# Tuning a minibinder against a Flavobacterium NTF2 family protein

The target is a nuclear transport factor 2 (NTF2) family protein from Flavobacterium: MTPSEKIIHQLYTSIANGAISEMESCYSPNVKFHDPIFGTLKGMEVPKMWKMLIEKSKENLAIEYTIIKSNTYKGTAQWTAIYTFGKNKRQIKNIIKSEFHFKDGLIIKQNDDFNIWNWAKQAFGFSGFLFGWTGYMQKKIHDKAKFSLKNYKEAV

The starting design is a 92-residue minibinder: QTAQDLREERLERILERIQELAPELMELFREARELREEIRNEPEGSEEYAELMAEYAELEAEITDLGKILIDLVIEYYFAGFFGDDDDDDDD

The two are predicted to dock like this:
């Protein structure tokens, strides 16, 4: 297993197991991250986001992944996050494609992509089907996620 | 637990309002579909076509307004159980 593949492997397994120190050690202090819900996150916001998601999932997070390709500088993987969401504990099965950039054995850039409308259908049901494609709902989802992250109090 | 009980009561009221507004919105979508069919049957440029288009614009505005209210309620309700509205949680 190449160094880059080991980092990707460690990231997903540490998130799935709630192993915070192992997750944090994957990232450069200067990492830049992006996904459809949180938008752009930088530096310590990235491990903070994973801590929040791990805590909110309350042991109901399952991760399956496959490394598609990698070299010293870049890697791609596809992964499926399976968890419960919200008041009604709706089951989410979110399929995500990750693109990584590496420097000095650390992730310096991570771009996660998935279908936000498909996520909204699962999270909100019929309302997500009707409106999840709209910029209005997507902005509300983003604003709530960013607000939650800003106010998340780390336990350690 | 009094703060938790108040949050649960608020969420129940939000869910009830979602359940009340969703059928109203579905009816507006049905009316919009019917109006689109009437518009399709009118020559473009006729006086009736223009009147129907104005009526459709008013209906679209109503759908948009009600839709935004419903979206706001859905976001508040479902995020309360995962990301949470920390304003309610932080008071205790």
């Amino acid at each position: 297993m190449t160094p880059s593949e080991k980092i990707i492997h460690q990231l997903y397994t540490s998130i799935a197991n709630g192993a915070i120190s192992e997750m944090e050690s994957c990232y450069s202090p200067n990492v830049k991250f992006h996904d459809p819900i949180f938008g752009t996150l930088k530096g310590m916001e990235v491990p903070k986001m994973w801590k929040m998601l791990i805590e909110k999932s309350k042991e109901n997070l399952a991760i399956e992944y496959t490394i598609i390709k990698s070299n010293t500088y870049k890697g791609t993987a596809q992964w499926t996050a399976i968890y419960t969401f919200g008041k009604n504990k709706r089951q989410i099965k979110n399929i995500i494609k990750s693109e990584f950039h590496f420097k000095d054995g650390l992730i310096i850039k991570q771009n996660d992509d998935f279908n936000i409308w498909n996520w909204a259908k699962q999270a909100f049901g019929f309302s997500g089907f009707l409106f999840g494609w709209t910029g209005y709902m997507q902005k509300k989802i983003h604003d709530k996620a960013k607000f939650s992250l800003k106010n998340y109090k780390e336990a350690v | 637990q009094t703060a938790q009980d108040l949050r649960e009561e608020r969420l129940e009221r939000i869910l009830e309002r979602i359940q009340e507004l969703a059928p109203e919105l579905m009816e507006l979508f049905r009316e919009a579909r019917e109006l689109r069919e009437e518009i399709r049957n009118e020559p473009e440029g006729s006086e009736e076509y223009a009147e129907l288009m104005a009526e459709y614009a008013e209906l679209e505005a109503e759908i948009t307004d009600l839709g935004k209210i419903l979206i706001d309620l859905v976001i508040e309700y479902y995020f309360a159980g995962f990301f949470g509205d920390d304003d309610d949680d932080d008071d205790d």

The site has a hydrophobic center that includes target F124, F131, M137 and I141. Target K140 and K144 line one edge, and K87, N88 and R90 form a polar patch on another. The binder lays its second helix across this surface, with support from its first, and ends in an aspartate-rich tail.

Every structure and binding outcome here is a computed prediction, not a laboratory measurement. Each variant is compared with its parent, the best design up to that point.

## I71F, F79G, G81W and D86L

What happens when the second helix and tail change together? Predicted affinity decreases sharply, and the binder can no longer be placed reliably.

In the parent, binder I71 rests against target F131, Y136 and M137, while binder F79 meets target F85, F124, I141 and K144. Glycine removes that ring and tends to destabilize helices, making F79G a likely culprit, though any of the substitutions could contribute.

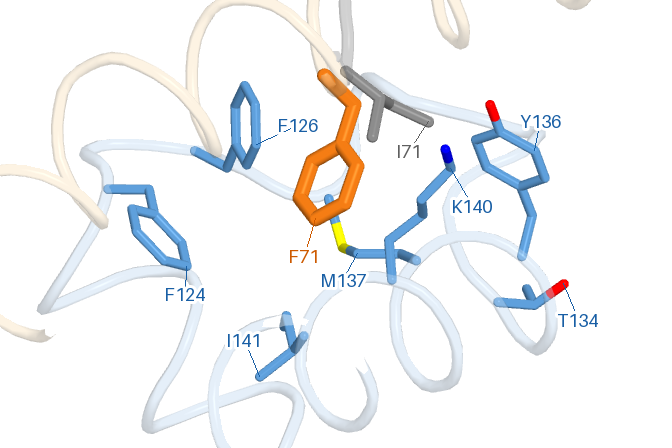
I71F, with the old side chain in gray, the new one in orange, and target residues including F124, Y136 and M137 in blue. Throughout, dashed lines are the polar contacts of just the one model drawn; the text follows the consensus of the predictions, so the two can differ.

## L11Y, F29V, L70I and I75W

How does a new set of hydrophobic side chains on both helices fare? This variant is a far poorer predicted binder, with no dependable binding geometry.

Binder I75 normally fits among target F124, M137, K140 and K144, where tryptophan may be too bulky. Shrinking binder F29 could also cost its contact with target L130, but these effects cannot be separated.

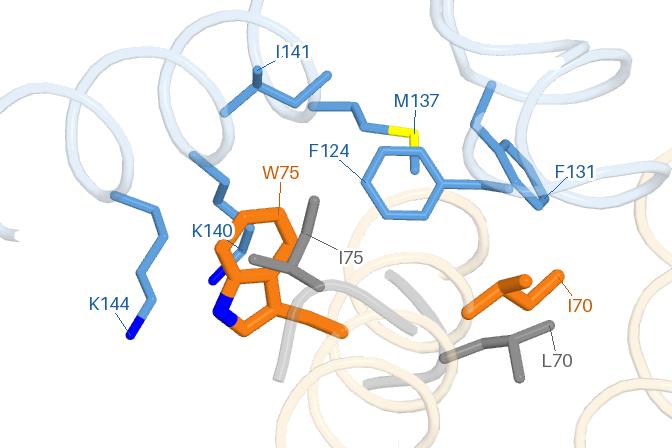
I75W and L70I, with target F124, F131, M137 and K140 among the residues shown.

## D86E

Does a longer acidic side chain in the tail matter? Predicted affinity is essentially unchanged. Binder D86 only grazes target F147, and the glutamate finds no lasting partner, so there seems little to gain or lose. The starting design remains the parent.

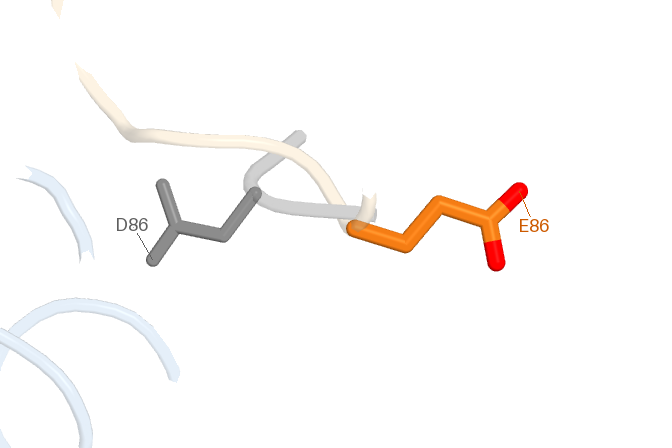
D86E, with the old binder overlaid on the new pose and no target residue near enough to draw.

## D72E, V74S, I75Y and Y78E

What comes of reworking one face of the second helix? The modelled interface deteriorates badly.

Binder E72 retains the hydrogen bond to target Y136 and the salt bridge to K140, and binder E78 gains a salt bridge to target R90. However, binder S74 and Y75 both lose touch with target F124, and Y75 also leaves target M137. Lost hydrophobic packing plausibly outweighs the new polar bonds.

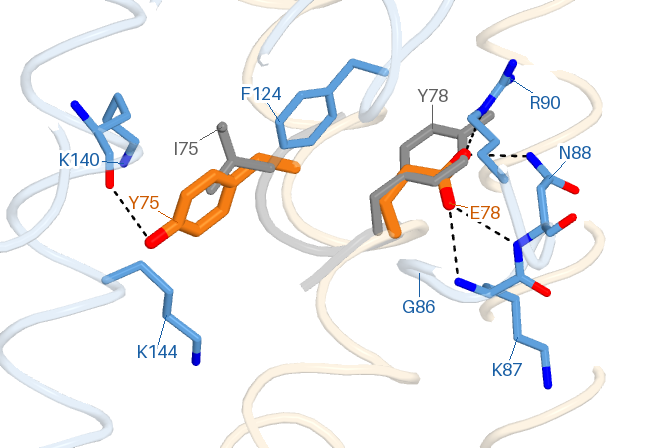
Y78E and I75Y near target K87, N88, R90, F124, K140 and K144.

## I71K

What does a lysine do at this position in the second helix? I71K is predicted to be severely damaging, and no reliable complex emerges.

The isoleucine covers target F131, Y136 and M137. Lysine would bring a charge into that greasy patch, close to target K140, so the cost of shedding water and the repulsion between like charges are both reasonable explanations.

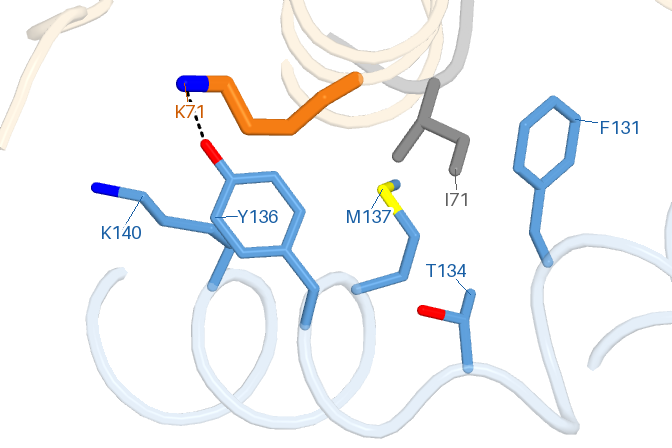
I71K among target F131, T134, Y136, M137 and K140.

## Y78E

How does Y78E behave on its own? Predicted affinity increases, and this variant becomes the parent.

From the second helix, the tyrosine leans on target N88, R90 and F124. Glutamate still touches N88 and F124, but adds a salt bridge to R90 and hydrogen bonds to N88 and the K87–N88 backbone. A carboxylate appears to suit this patch, which offers both positive charge and hydrogen-bond donors. The earlier loss with Y78E therefore probably arises from the accompanying substitutions.

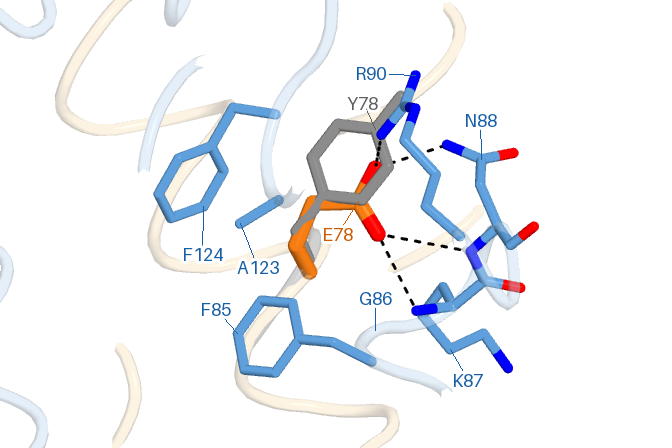
Y78E beside target K87, N88, R90 and F124.

## T2S, I75V, E78Y and F82W

What if the tyrosine returns alongside other substitutions? The result is a poorer predicted binder, so the parent keeps E78.

Binder Y78 gives up the salt bridge to target R90 and the hydrogen bonds to N88. Binder V75 loses target F124 here, while binder W82 reaches additional residues, including target S57 and T84. Binder position 2 stays clear of the interface. The reversal at 78 is the simplest explanation, given its effect alone.

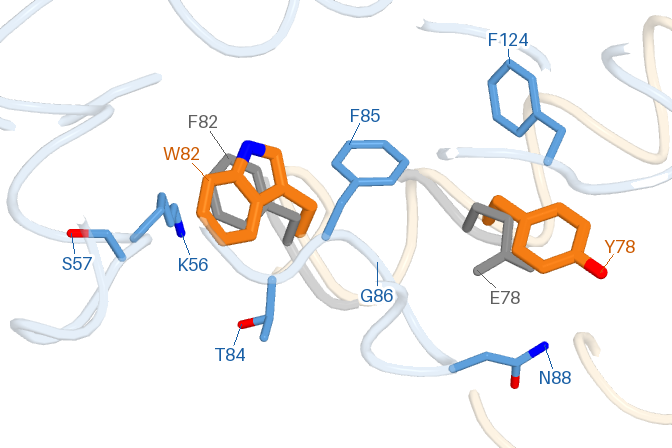
E78Y and F82W with target K56, S57, T84, F85, N88 and F124.

## I71V

Does trimming a carbon from binder position 71 make a difference? I71V is predicted to be tolerated, without a gain. Valine touches target F131, Y136 and M137 just as isoleucine does, suggesting that a slightly smaller uncharged side chain can do the same job.

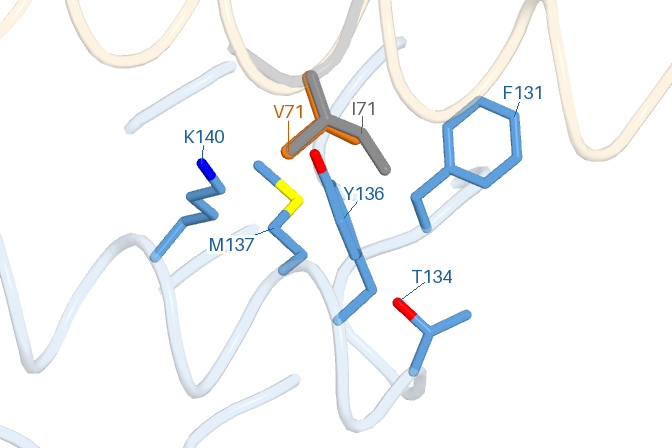
I71V next to target F131, Y136 and M137.

## D87F

What does an aromatic ring do in the tail? Predicted affinity holds level. Neither aspartate nor phenylalanine at binder position 87 settles against the target, which may be why such a large chemical change matters so little.

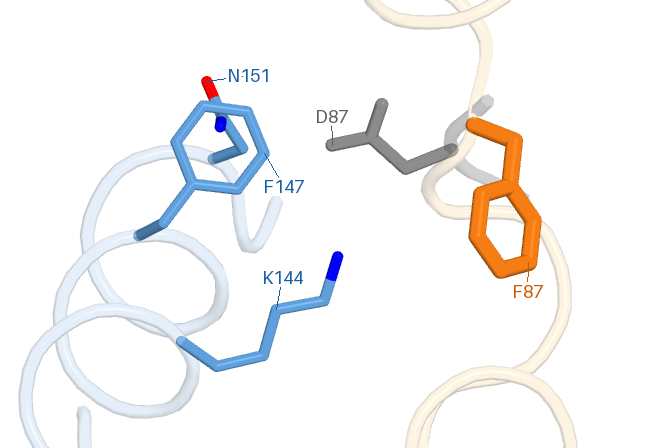
D87F with target K144, F147 and N151.

## I75E, F79Q, F83M and D89T

How does the binder respond to these changes in its second helix and tail? Predicted affinity decreases steeply, leaving its placement uncertain.

In the parent, binder I75 and F79 both press on target F124 and K144, and binder F83 reaches target M52, L53 and F85. Making 75 and 79 polar probably undermines this largely hydrophobic seam, although the variant isolates neither. Binder D89 has no regular partner to lose.

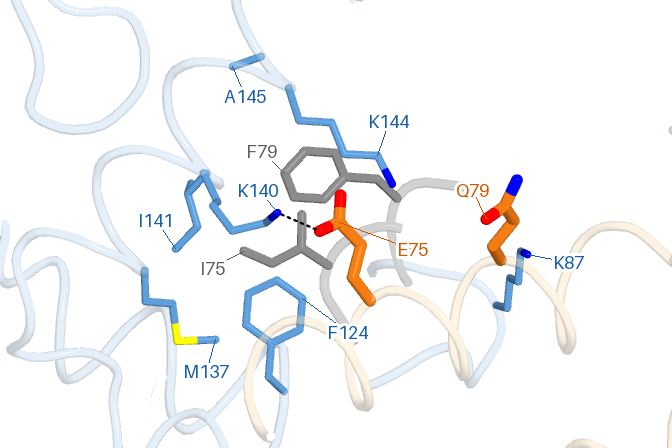
I75E and F79Q amid target F124, M137, K140, I141 and K144.

## I75D

What about a lone aspartate at binder position 75? The modelled interface deteriorates drastically, with no trustworthy bound arrangement.

Target K140 and K144 might seem to invite an acid, but the isoleucine also lies against target F124, M137 and I141. Aspartate would probably bury its charge among these nonpolar groups, and it is a poor helix former too.

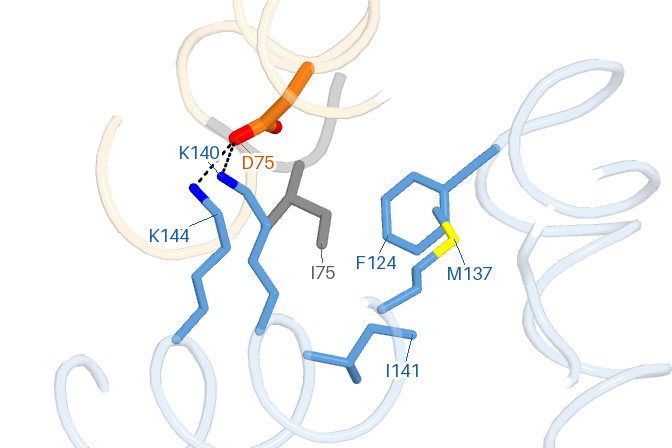
I75D surrounded by target F124, M137, K140, I141 and K144.

## L25V, L70F, D72L and F82L

Where does this mix of substitutions across both helices lead? Together they are predicted to be tolerated, and the parent stays the same.

Binder V25 keeps its contact with target F131, and binder F70 now sits against target S127 and F131. Binder L72 forfeits the polar bonds to target Y136 and K140, while binder L82 loses target F85. Gains and losses may cancel, but the bonds made by D72 appear dispensable in this setting.

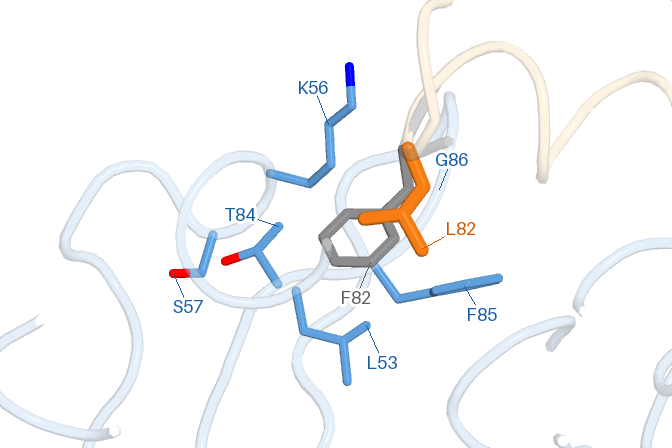
F82L near target L53, K56, S57 and F85.

## I75V

How does valine alone fare at binder position 75? This variant is about as good a predicted binder as its parent, and is not adopted.

Valine preserves the contacts with target F124, M137, K140 and I141. It lets go of target K144, which forms a salt bridge with binder E76. Unlike aspartate, it keeps the position nonpolar, which likely explains the difference.

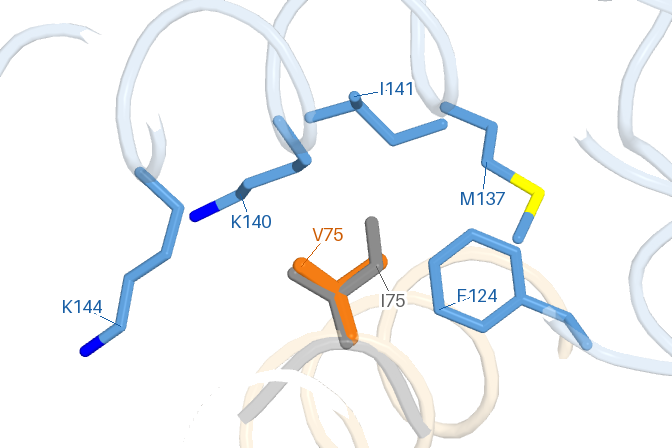
I75V with target F124, M137, K140, I141 and K144.

## I75V, G81P, D86E and D90E

What happens when that valine comes with a proline and changes in the tail? The combination is predicted to be advantageous, and all four substitutions pass into the new parent.

Near the end of the second helix, binder G81 only brushes target G86 and K87, whereas proline nestles against them and may stiffen the local backbone. Binder V75 stays on target F124 and I141. In the tail, E86 skims target K58 and E90 has no persistent partner.

Since I75V and D86E each change little alone, G81P is an appealing explanation, but it is never tested separately. The salt bridge from binder E76 to target K144 also appears here, though it brings no gain with I75V alone.

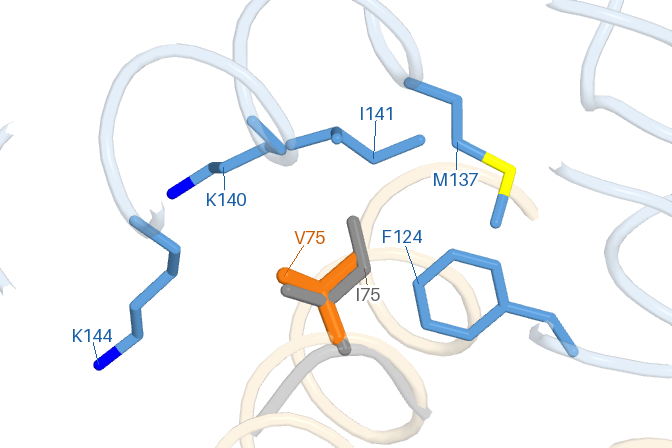
I75V in the combined variant, beside target F124, M137, K140, I141 and K144.

## M26Y

Does a tyrosine in the first helix shift anything? Predicted affinity stays about the same. Binder M26 touches target F126 and tyrosine does not hold that contact, which suggests that it contributes little.

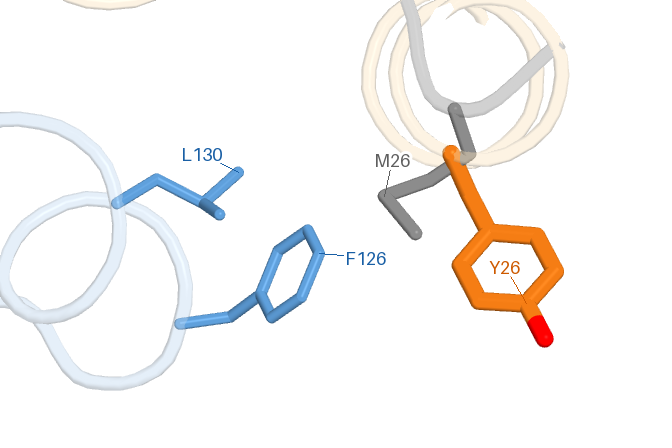
M26Y alongside target F126 and L130.

## I71T

What is the effect of a small polar residue at binder position 71? I71T is predicted to be tolerated, with no advantage.

Threonine keeps target Y136, M137 and K140 but loses F131, which binder L70 picks up. Branched like valine and uncharged, it probably avoids the penalty that lysine pays here.

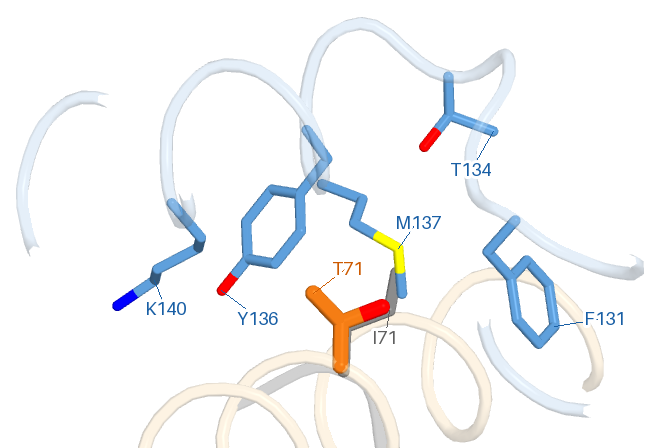
I71T among target F131, Y136, M137 and K140.

## M26R

How does a positive charge fare at binder position 26? The modelled interface neither improves nor deteriorates appreciably. Arginine lies against target F126 as methionine does, and at this peripheral position its charged tip can presumably remain in water.

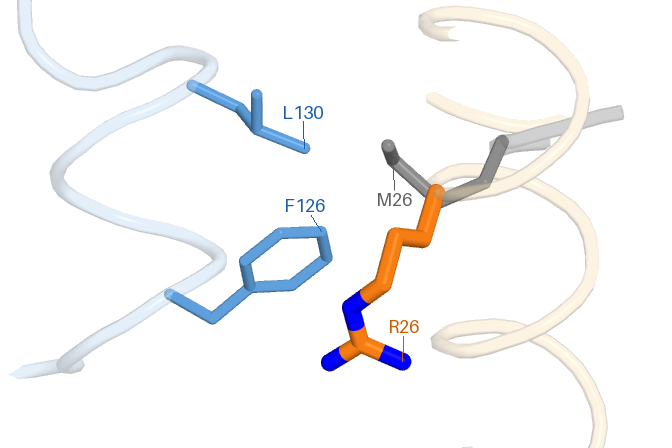
M26R next to target F126 and L130.

## G84D

What follows from another acid at the start of the tail? Predicted affinity hardly moves, and the parent is retained. Binder G84 has only a glancing contact with target K56, and aspartate forms no lasting interaction despite the complementary charge.

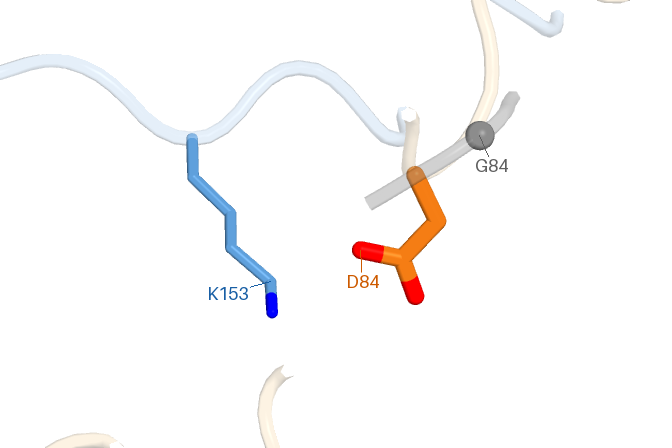
G84D with target K153.

## The resulting design

The best design carries I75V, Y78E, G81P, D86E and D90E: QTAQDLREERLERILERIQELAPELMELFREARELREEIRNEPEGSEEYAELMAEYAELEAEITDLGKILIDLVVEYEFAPFFGDEDDDEDD

It is a far better predicted binder than the starting design, and its interface is modelled with confidence.

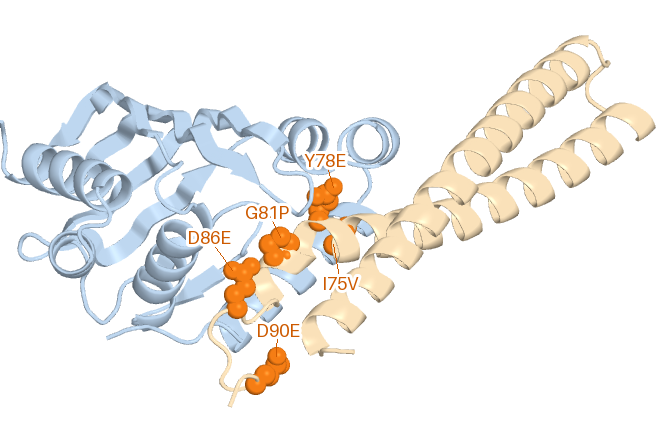
The whole final complex, with the target in pale blue, the binder in pale orange and side chains that differ from the start as orange spheres.

## What this target wants from a binder

The predictions favor a helix with a hydrophobic face, built from binder positions 71, 74, 75 and 79, over target F124, F131, M137 and I141. Position 75 suits compact, nonpolar isoleucine or valine, and position 71 accepts those or threonine. The best design keeps phenylalanine at 79, 82 and 83, though none is tested alone.

At the polar edge, the clearest predicted gain is glutamate at binder position 78, which engages target K87, N88 and R90. Proline at binder position 81 fits against the same target loop as part of a favorable combination. Binder position 26 and the tail positions tested singly appear permissive.

The predictions disfavor charge within the hydrophobic face, particularly lysine at 71 or aspartate at 75, even with target lysines close to the latter. Large aromatics at 75 and loss of the ring at 79 also look risky, although that evidence comes only from combined substitutions.